# Minibinder substitutions against an Actinomycetes RidA

Target, the enamine deaminase RidA: MRAAHCGKQPPPDGGRTWASAGNHPYGSARGPAEIPLRPVTQAVRLIRMTAEISRINPDQLHPTPGYHHITVVEAGRTAFLAGQCPLDRDGALVGPGDLDVQIDQVAANALLALAAVGAEPSRVVRSVIYVVSDDVTELGAAWRRLTGSVIGPAFTTASTLLGVARLGFPGQLIEVDLTAALSG

Starting binder, 72 residues: MARLSADELQELTDQVRDAARELARELDDDDSDGVIMQEYRFRGREFLFGFLPQTGALLIIDEDGRVVFVRN

Structure prediction before any mutation:
């Protein structure tokens, strides 16, 4: 890929063998046996029947940094996700001693869990963030890293951020609990 | 699974970034807050990326479920 791909086929390959079914390729397009994957992406759907979500900050309450004091959801199906932990597919902790790495892993796991029920992060109507820390600066940094991540839209509704003494897995520094309003 | 070298990781991220941008264009850019997720094969290994066109945030997960790259 490296050198072979420098400048040969710009916008080629959209994740398929590109013109023929893959991206990349770059040098790969030279291999006649390249068979690309054709995944189904969750972002592709459209649906129409989405439950309405209202975000409300009464004027008598303090301004909030991205979340809202109140979130109201019209009747419909609701997904309650288990708290997402910074574990890989085999249940091993990712990023021992490293809060930022653990936050990133939780964001990825949360994205996968939301995708499994067809919910975009913006459909999250309640979140709770638990950080093993007694340092409010660290809590603020965790908030900013989550709100800047691919699941950042999840944190625009009702949310709670807590410093806690301990979480359930050895070495775990963060857990994120999400509730989503499903379409249909 | 062995970790990618620094050079391999850079190559993977460059390829994924290009693929993610192309997919965002193909989906007619609603500029919505939807996340594009797609499986991606690189050097015989399977990866998954998530890309939020609204902000440009990107993450890549390997086949063991570990994050190997983040750009917020």
């Amino acid at each position: 890929m490296r050198a072979a791909h420098c400048g040969k086929q710009p916008p080629p390959d959209g994740g398929r063998t590109w013109a023929s079914a893959g991206n990349h390729p770059y040098g790969s397009a030279r291999g006649p046996a390249e068979i690309p994957l054709r995944p189904v992406t969750q972002a592709v759907r459209l649906i129409r029947m989405t439950a309405e979500i209202s975000r409300i900050n009464p004027d008598q309450l303090h301004p909030t940094p991205g979340y809202h004091h109140i979130t109201v959801v019209e009747a419909g199906r609701t997904a309650f996700l288990a708290g997402q932990c910074p574990l890989d597919r085999d249940g091993a902790l990712v990023g021992p001693g490293d809060l930022d790495v653990q936050i990133d892993q939780v964001a990825a796991n949360a994205l996968l869990a939301l995708a499994a029920v067809g919910a975009e992060p913006s459909r999250v109507v309640r979140s709770v963030i638990y950080v093993v820390s007694d340092d409010v600066t660290e809590l603020g940094a965790a908030w900013r890293r989550l709100t800047g991540s691919v699941i950042g839209p999840a944190f625009t509704t009702a949310s709670t951020l807590l410093g806690v003494a301990r979480l359930g897995f050895p070495g775990q520094l963060i857990e994120v609990d999400l509730t989503a309003a499903l379409s249909g | 699974m062995a970790r990618l070298s620094a050079d391999e990781l850079q190559e993977l991220t460059d390829q994924v970034r290009d693929a993610a941008r192309e997919l965002a264009r193909e989906l007619d850019d609603d500029d919505s807050d939807g996340v594009i997720m797609q499986e991606y094969r690189f050097r015989g290994r399977e990866f998954l990326f998530g890309f939020l066109p609204q902000t440009g945030a990107l993450l890549i997960i390997d086949e063991d479920g570990r994050v190997v790259f983040v750009r917020n």

The site combines the target's helix from D104 to A115, its loop around D88 and R89, and its stretch from G148 to P153. The binder's strands cover nonpolar target residues, including A108, L112 and V150, while its loop at 63–67 makes hydrogen bonds and a salt bridge.

All complexes here are computer models, and the outcomes are predicted from them rather than measured. Each variant is compared with the reference, the best design so far.

## E26D + L52V + A57E + R66G

Binder L52 rests on target V150 and P153, A57 on target S149 and V150, and R66 pairs with target D88. E26 has no steady contact. Predicted affinity decreases sharply. The binder's V52 no longer reaches target P153, G66 cannot form the salt bridge, and E57 puts a charge against a nonpolar surface. Any of these could contribute.

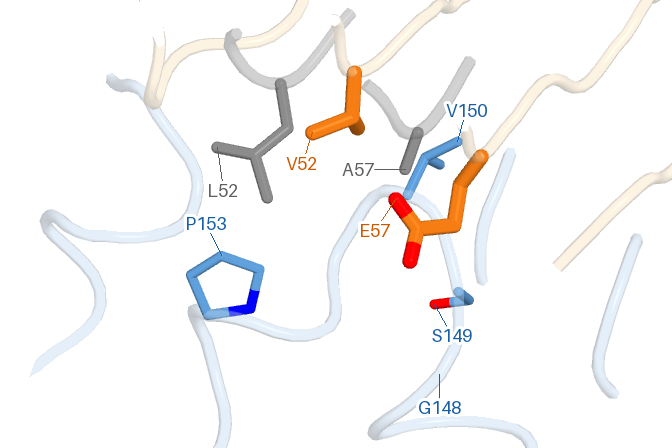
A57E and L52V near target S149, V150 and P153, with old side chains gray, new ones orange and target residues blue. Each close-up shows one of several predicted models, with close polar atoms joined by dashes; a bond that most other predictions lack is treated as absent in the text.

## D33L + G34K + M37T + L52R

Binder D33 has no steady partner, G34 grazes target E120, M37 covers target L111 and A115, and L52 meets target V150 and P153. This variant is expected to be a stronger binder and becomes the reference.

Binder L33 now lies against target S122 and P153, and K34 forms a salt bridge with target E120. R52 hydrogen-bonds to the backbone of target T147 and S149, which leucine's side chain cannot do. T37 moves to target W18, and V35 trades target L111 for V150 and P153. The added polar bonds and packing probably help together.

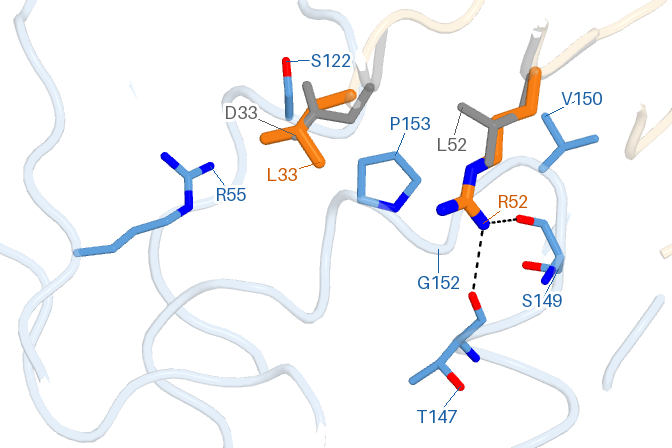
L52R and D33L with target S122, T147, S149 and P153.

## L33Y + V35P + L48M + E63G

Binder L33 and V35 share target P153, and V35's backbone bonds to target E120. L48 contacts target W18 and L112, and E63 bonds to target R89. The predicted effect is strongly negative. Binder Y33 finds no steady partner, G63 loses its bond, and M48 keeps only target L112. P35, lacking an amide hydrogen, retains just target P121. Both binder loops seem to loosen.

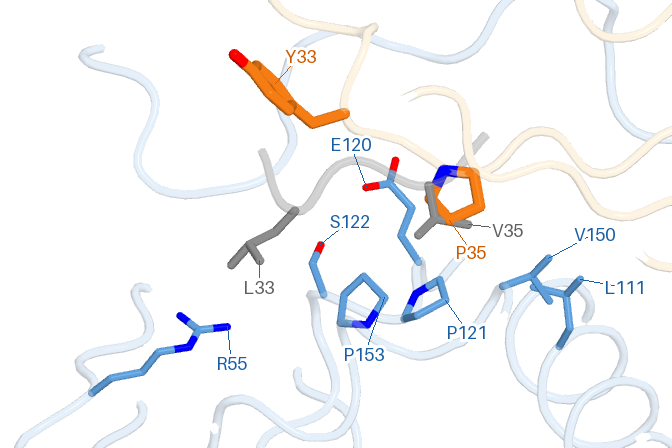
V35P and L33Y with target E120, P121, S122 and P153.

## I36L + Q38F + Y40F

None of these binder residues holds a steady contact. The variant is inferior by the score. The new phenylalanines reach the target between I35 and P39, outside the main site, so extra contacts need not mean a better design.

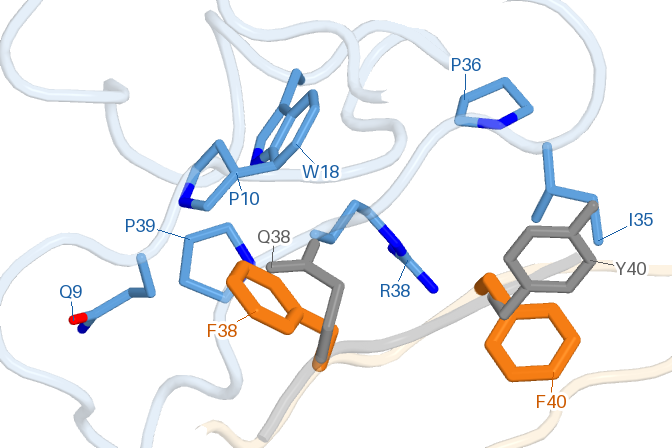
Q38F and Y40F with target I35, R38 and P39.

## L23F + L33P + Y40F + N72M

Binder L33 sits on target S122 and P153, and N72 on target G148 and S149. L23 and Y40 lack steady partners. Predicted affinity falls steeply. Binder P33 keeps its contacts and M72 adds target R145, but K34 loses its salt bridge and V35 leaves target P153. Proline may distort the loop.

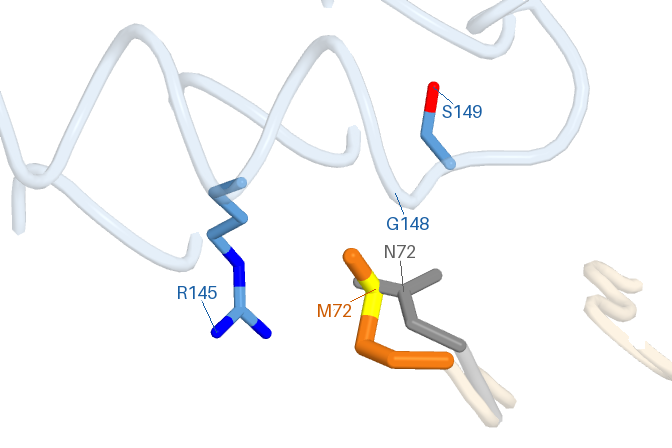
N72M with target R145, G148 and S149.

## E39V + A57G + D64S

Binder E39 brushes target W18, A57 touches target V150, and D64 makes a backbone bond to target R89. Predicted binding is about unchanged, and the reference stays. Binder S64 keeps that bond, which needs no particular side chain. V39 gains target Y26 and G27, perhaps offsetting G57's reduced packing.

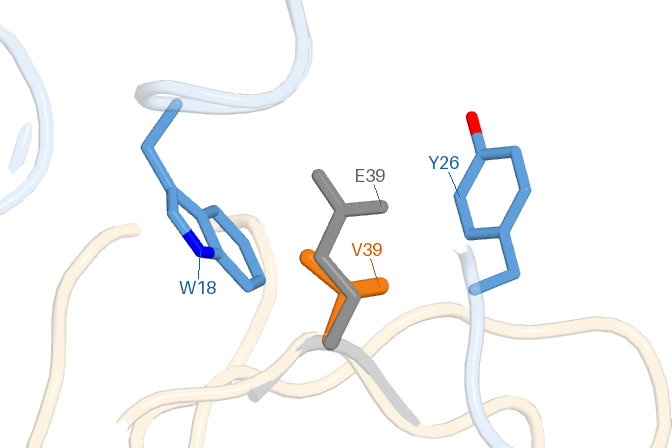
E39V with target W18 and Y26.

## I36L + E39P + L48T

Binder I36 has no steady contact, E39 skims target W18, and L48 lies on target W18 and L112. The combination is predicted to boost binding and becomes the reference. Binder T48 keeps target L112, L36 and P39 have no steady partners, and T37 settles onto target L111. The sheet may sit better on the helix, though the contacts single out no substitution.

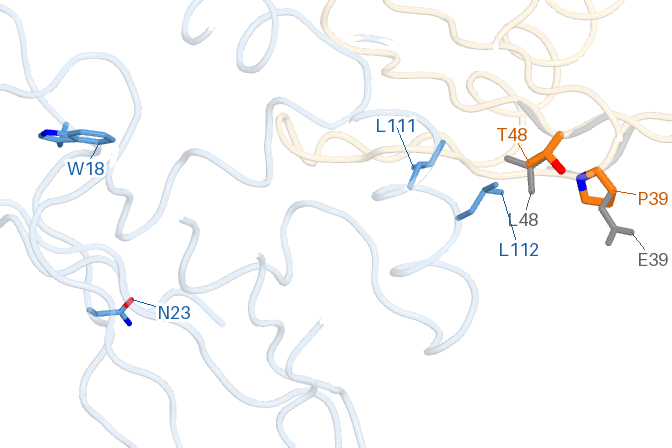
L48T and E39P with target W18, L111 and L112.

## R52A + A57V + D64Y + N72F

Binder R52 bonds to the backbone of target T147 and S149. A57 touches target V150, D64 target R89, and N72 target G148 and S149. This is expected to be a much weaker binder. Its V57 and F72 add contacts and Y64 keeps the backbone bond, but A52 loses both of arginine's bonds, and K34's salt bridge breaks. Extra bulk apparently cannot replace those polar anchors.

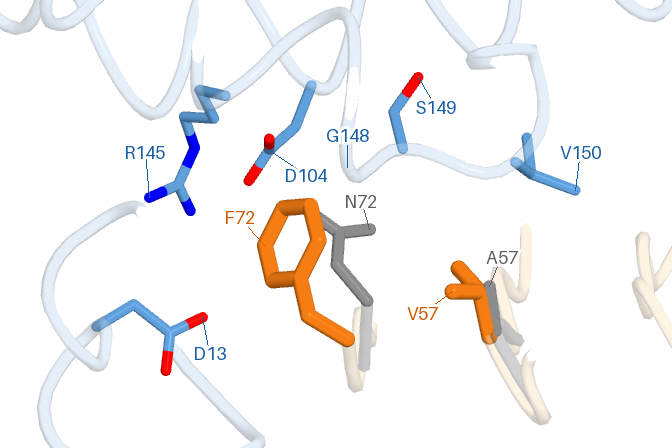
N72F and A57V with target R145, G148, S149 and V150.

## L33S + K34Y + L58F + L59E

Binder L33 covers target S122 and P153, K34 pairs with target E120, L58 grazes target V150, and L59 spans target A108 and V150. The variant is far inferior by the score. Binder S33 hardly reaches its partners, Y34 cannot form a salt bridge, and F58 adds nothing. E59 presses a carboxylate against nonpolar residues, probably at a high desolvation cost.

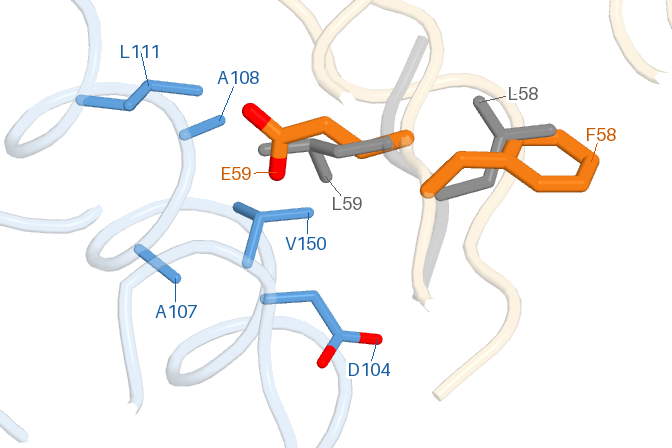
L59E and L58F with target A108, L111 and V150.

## A2P + R3P + Q38F

These binder positions have no steady target contact. The set is predicted to diminish binding. The new residues have no partners either, so the contacts leave the result unexplained.

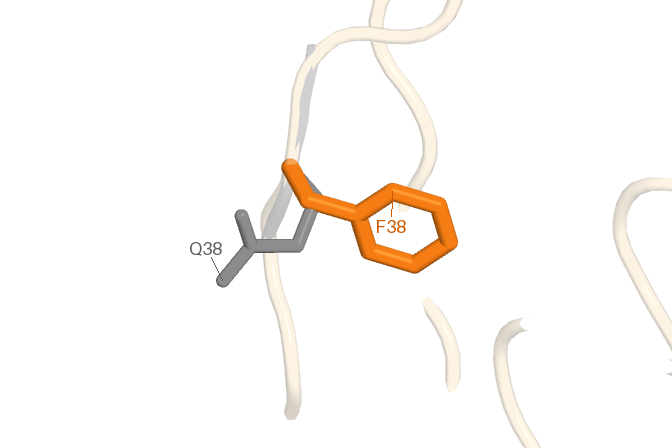
Q38F, with no target residue close enough to draw.

## Q15E + L27V + R71K

Binder Q15 and L27 in the helix, and R71 in the last strand, make no steady contact. Predicted affinity holds roughly level, and the reference stays. The replacements also stay off the interface, which may be why they are tolerated.

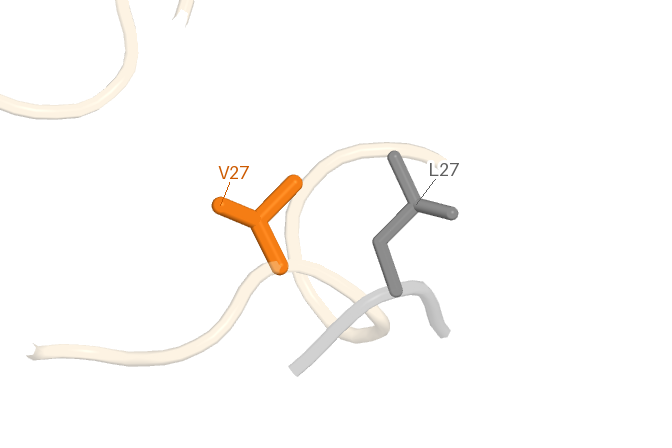
L27V, with no target residue in range.

## K34N + T37I + L59N + E63D

Binder K34 pairs with target E120, T37 touches target L111, L59 spans target A108 and V150, and E63 bonds to target R89. The predicted effect is large and negative. Binder I37 adds target L112 and A115, but N34 swaps the salt bridge for hydrogen bonds, N59 loses target A108, and D63 loses its bond. L33 also lifts away. These losses likely outweigh the added packing.

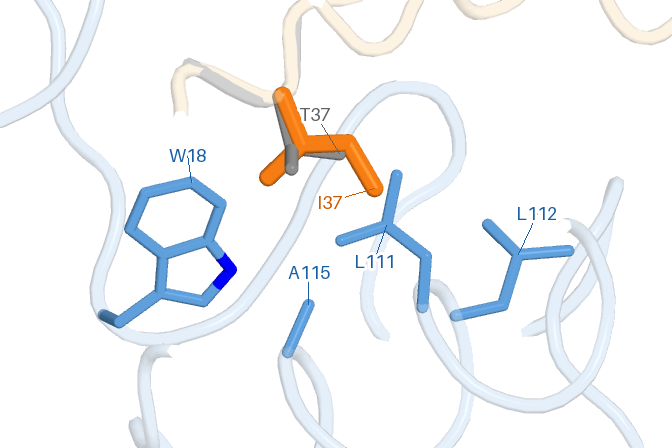
T37I with target L111, L112 and A115.

## L33N + G50Y + I61F

Binder L33 rests on target S122 and P153, G50 barely meets target L111 and V150, and I61 covers target A108 and L112. Predicted affinity decreases greatly. Binder Y50 gains packing, but N33 nearly detaches, F61 loses target A108, and T37 and T48 leave the helix. The rings may prop the sheet away from the target.

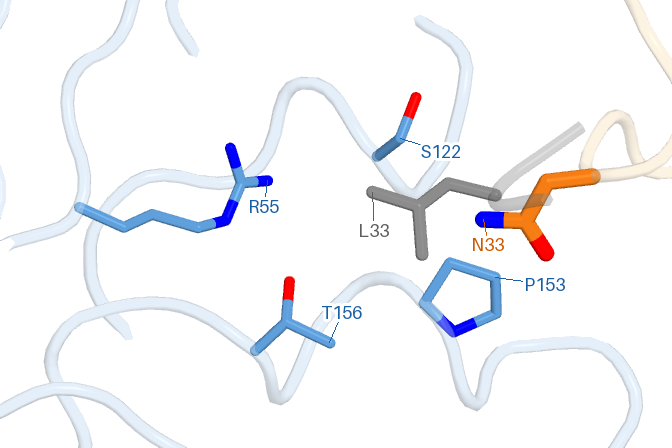
L33N with target S122 and P153.

## D18A + S32P + F51Y

Binder D18 and S32 lack steady contacts, and F51 just reaches target V150. The variant is comparable by the score and is not carried forward. The binder's contacts at these positions stay the same, consistent with a peripheral role.

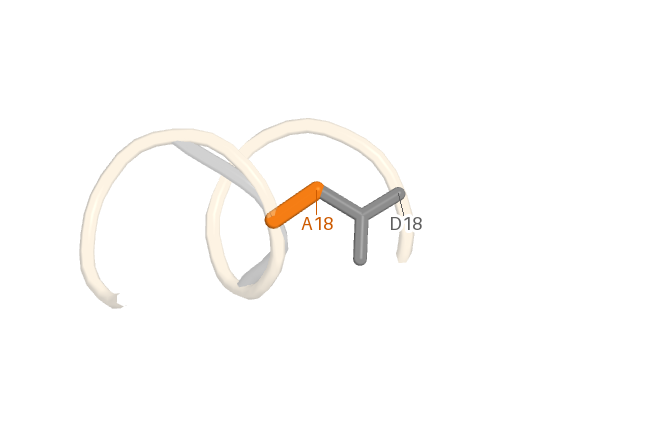
D18A, with no target residue near enough to show.

## L58E + I61V + G65L

Binder L58 skims target V150, I61 covers target A108 and L112, and G65's backbone bonds to target Q105. Together the substitutions are predicted to diminish binding substantially. Binder L65 adds target D88, R89 and N109, but the shorter V61 loses target L112. Replacing glycine may also strain the loop, and E58's charge may disturb the fold.

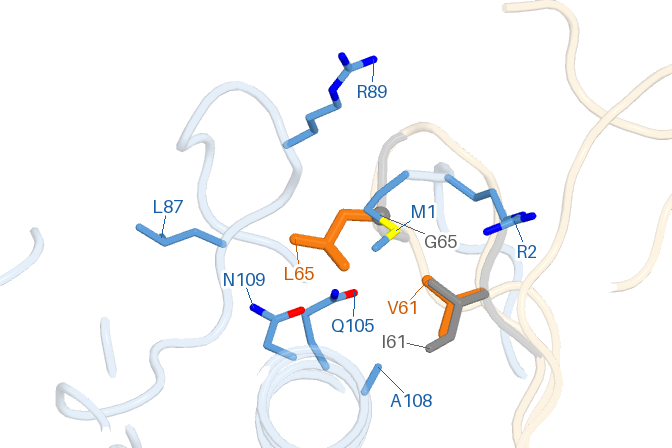
G65L and I61V with target R89, Q105, A108 and N109.

## V35L + V67I + V70A

Binder V35 bonds to target E120 and nestles against target P121, V150 and P153. V67 meets target Q105, and V70 target D104. A much weaker binder is expected. Its I67 and A70 keep their partners, whereas L35 loses every steady contact and L33 comes away too. Leucine may not fit where valine did.

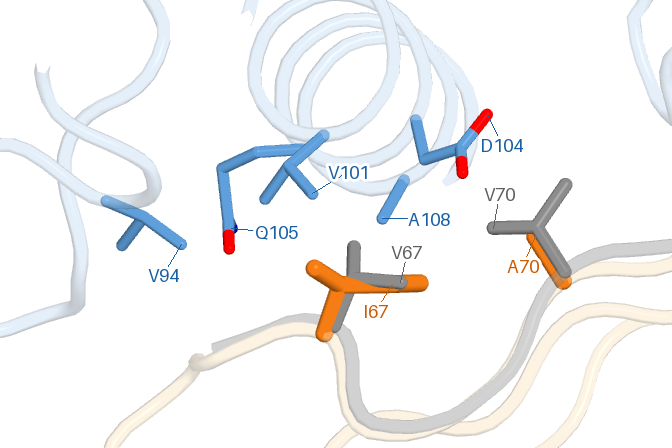
V67I and V70A with target D104 and Q105.

## V16A + L33N + T37P + Q38L

Binder L33 lies on target S122 and P153, and T37 on target L111. V16 and Q38 have no steady partners. The predicted effect is heavily negative. Binder P37 adds target A115, but N33 scarcely touches the target and V35 loses its bond to target E120. A polar residue at 33 and a proline in the strand may both unsettle this edge.

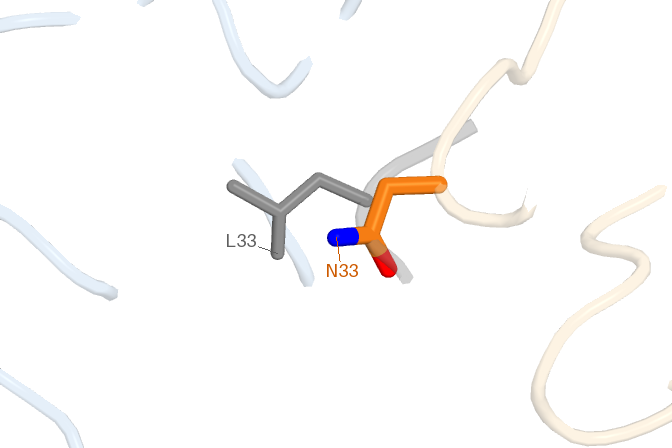
L33N, with no target residue close enough to appear.

## The best design

The best design carries D33L + G34K + M37T + L52R and I36L + E39P + L48T. It is far superior to the start by the score, and its interface is modelled with confidence.

Final sequence: MARLSADELQELTDQVRDAARELARELDDDDSLKVLTQPYRFRGREFTFGFRPQTGALLIIDEDGRVVFVRN

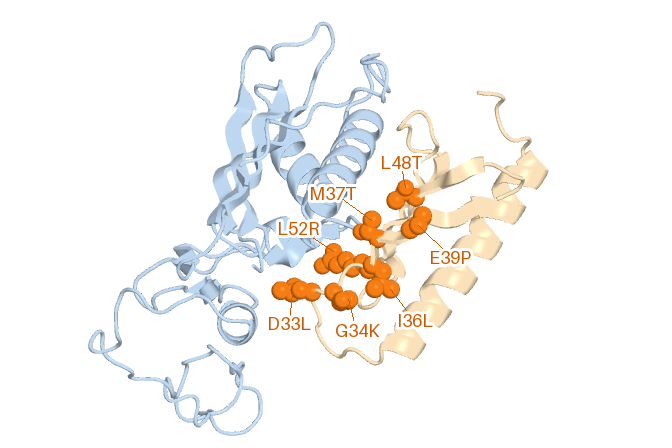
The final complex, with the target pale blue, the binder pale orange and changed side chains as orange spheres.

## What the predictions favor

Every variant combines substitutions and shifts the pose, so preferences at single positions are inferences.

At one edge, the predictions favor binder L33 against target S122 and P153, a positive K34 opposite target E120, and a compact V35. Binder R52 supplies hydrogen bond donors to the backbone of target T147 and S149. In the centre, aliphatic L59 and I61 suit target A108, L112 and V150, flanked by small T37, T48 and A57. At the other edge, the binder's 63–67 loop bonds through its backbone to target R89 and Q105, with G65 retained and R66 pairing with target D88.

The predictions disfavor charged or polar residues at binder 59, aromatic bulk at 38, 50 or 61, and replacing L33 or V35. Added packing does not appear to compensate for losing the salt bridges and backbone bonds around the nonpolar centre.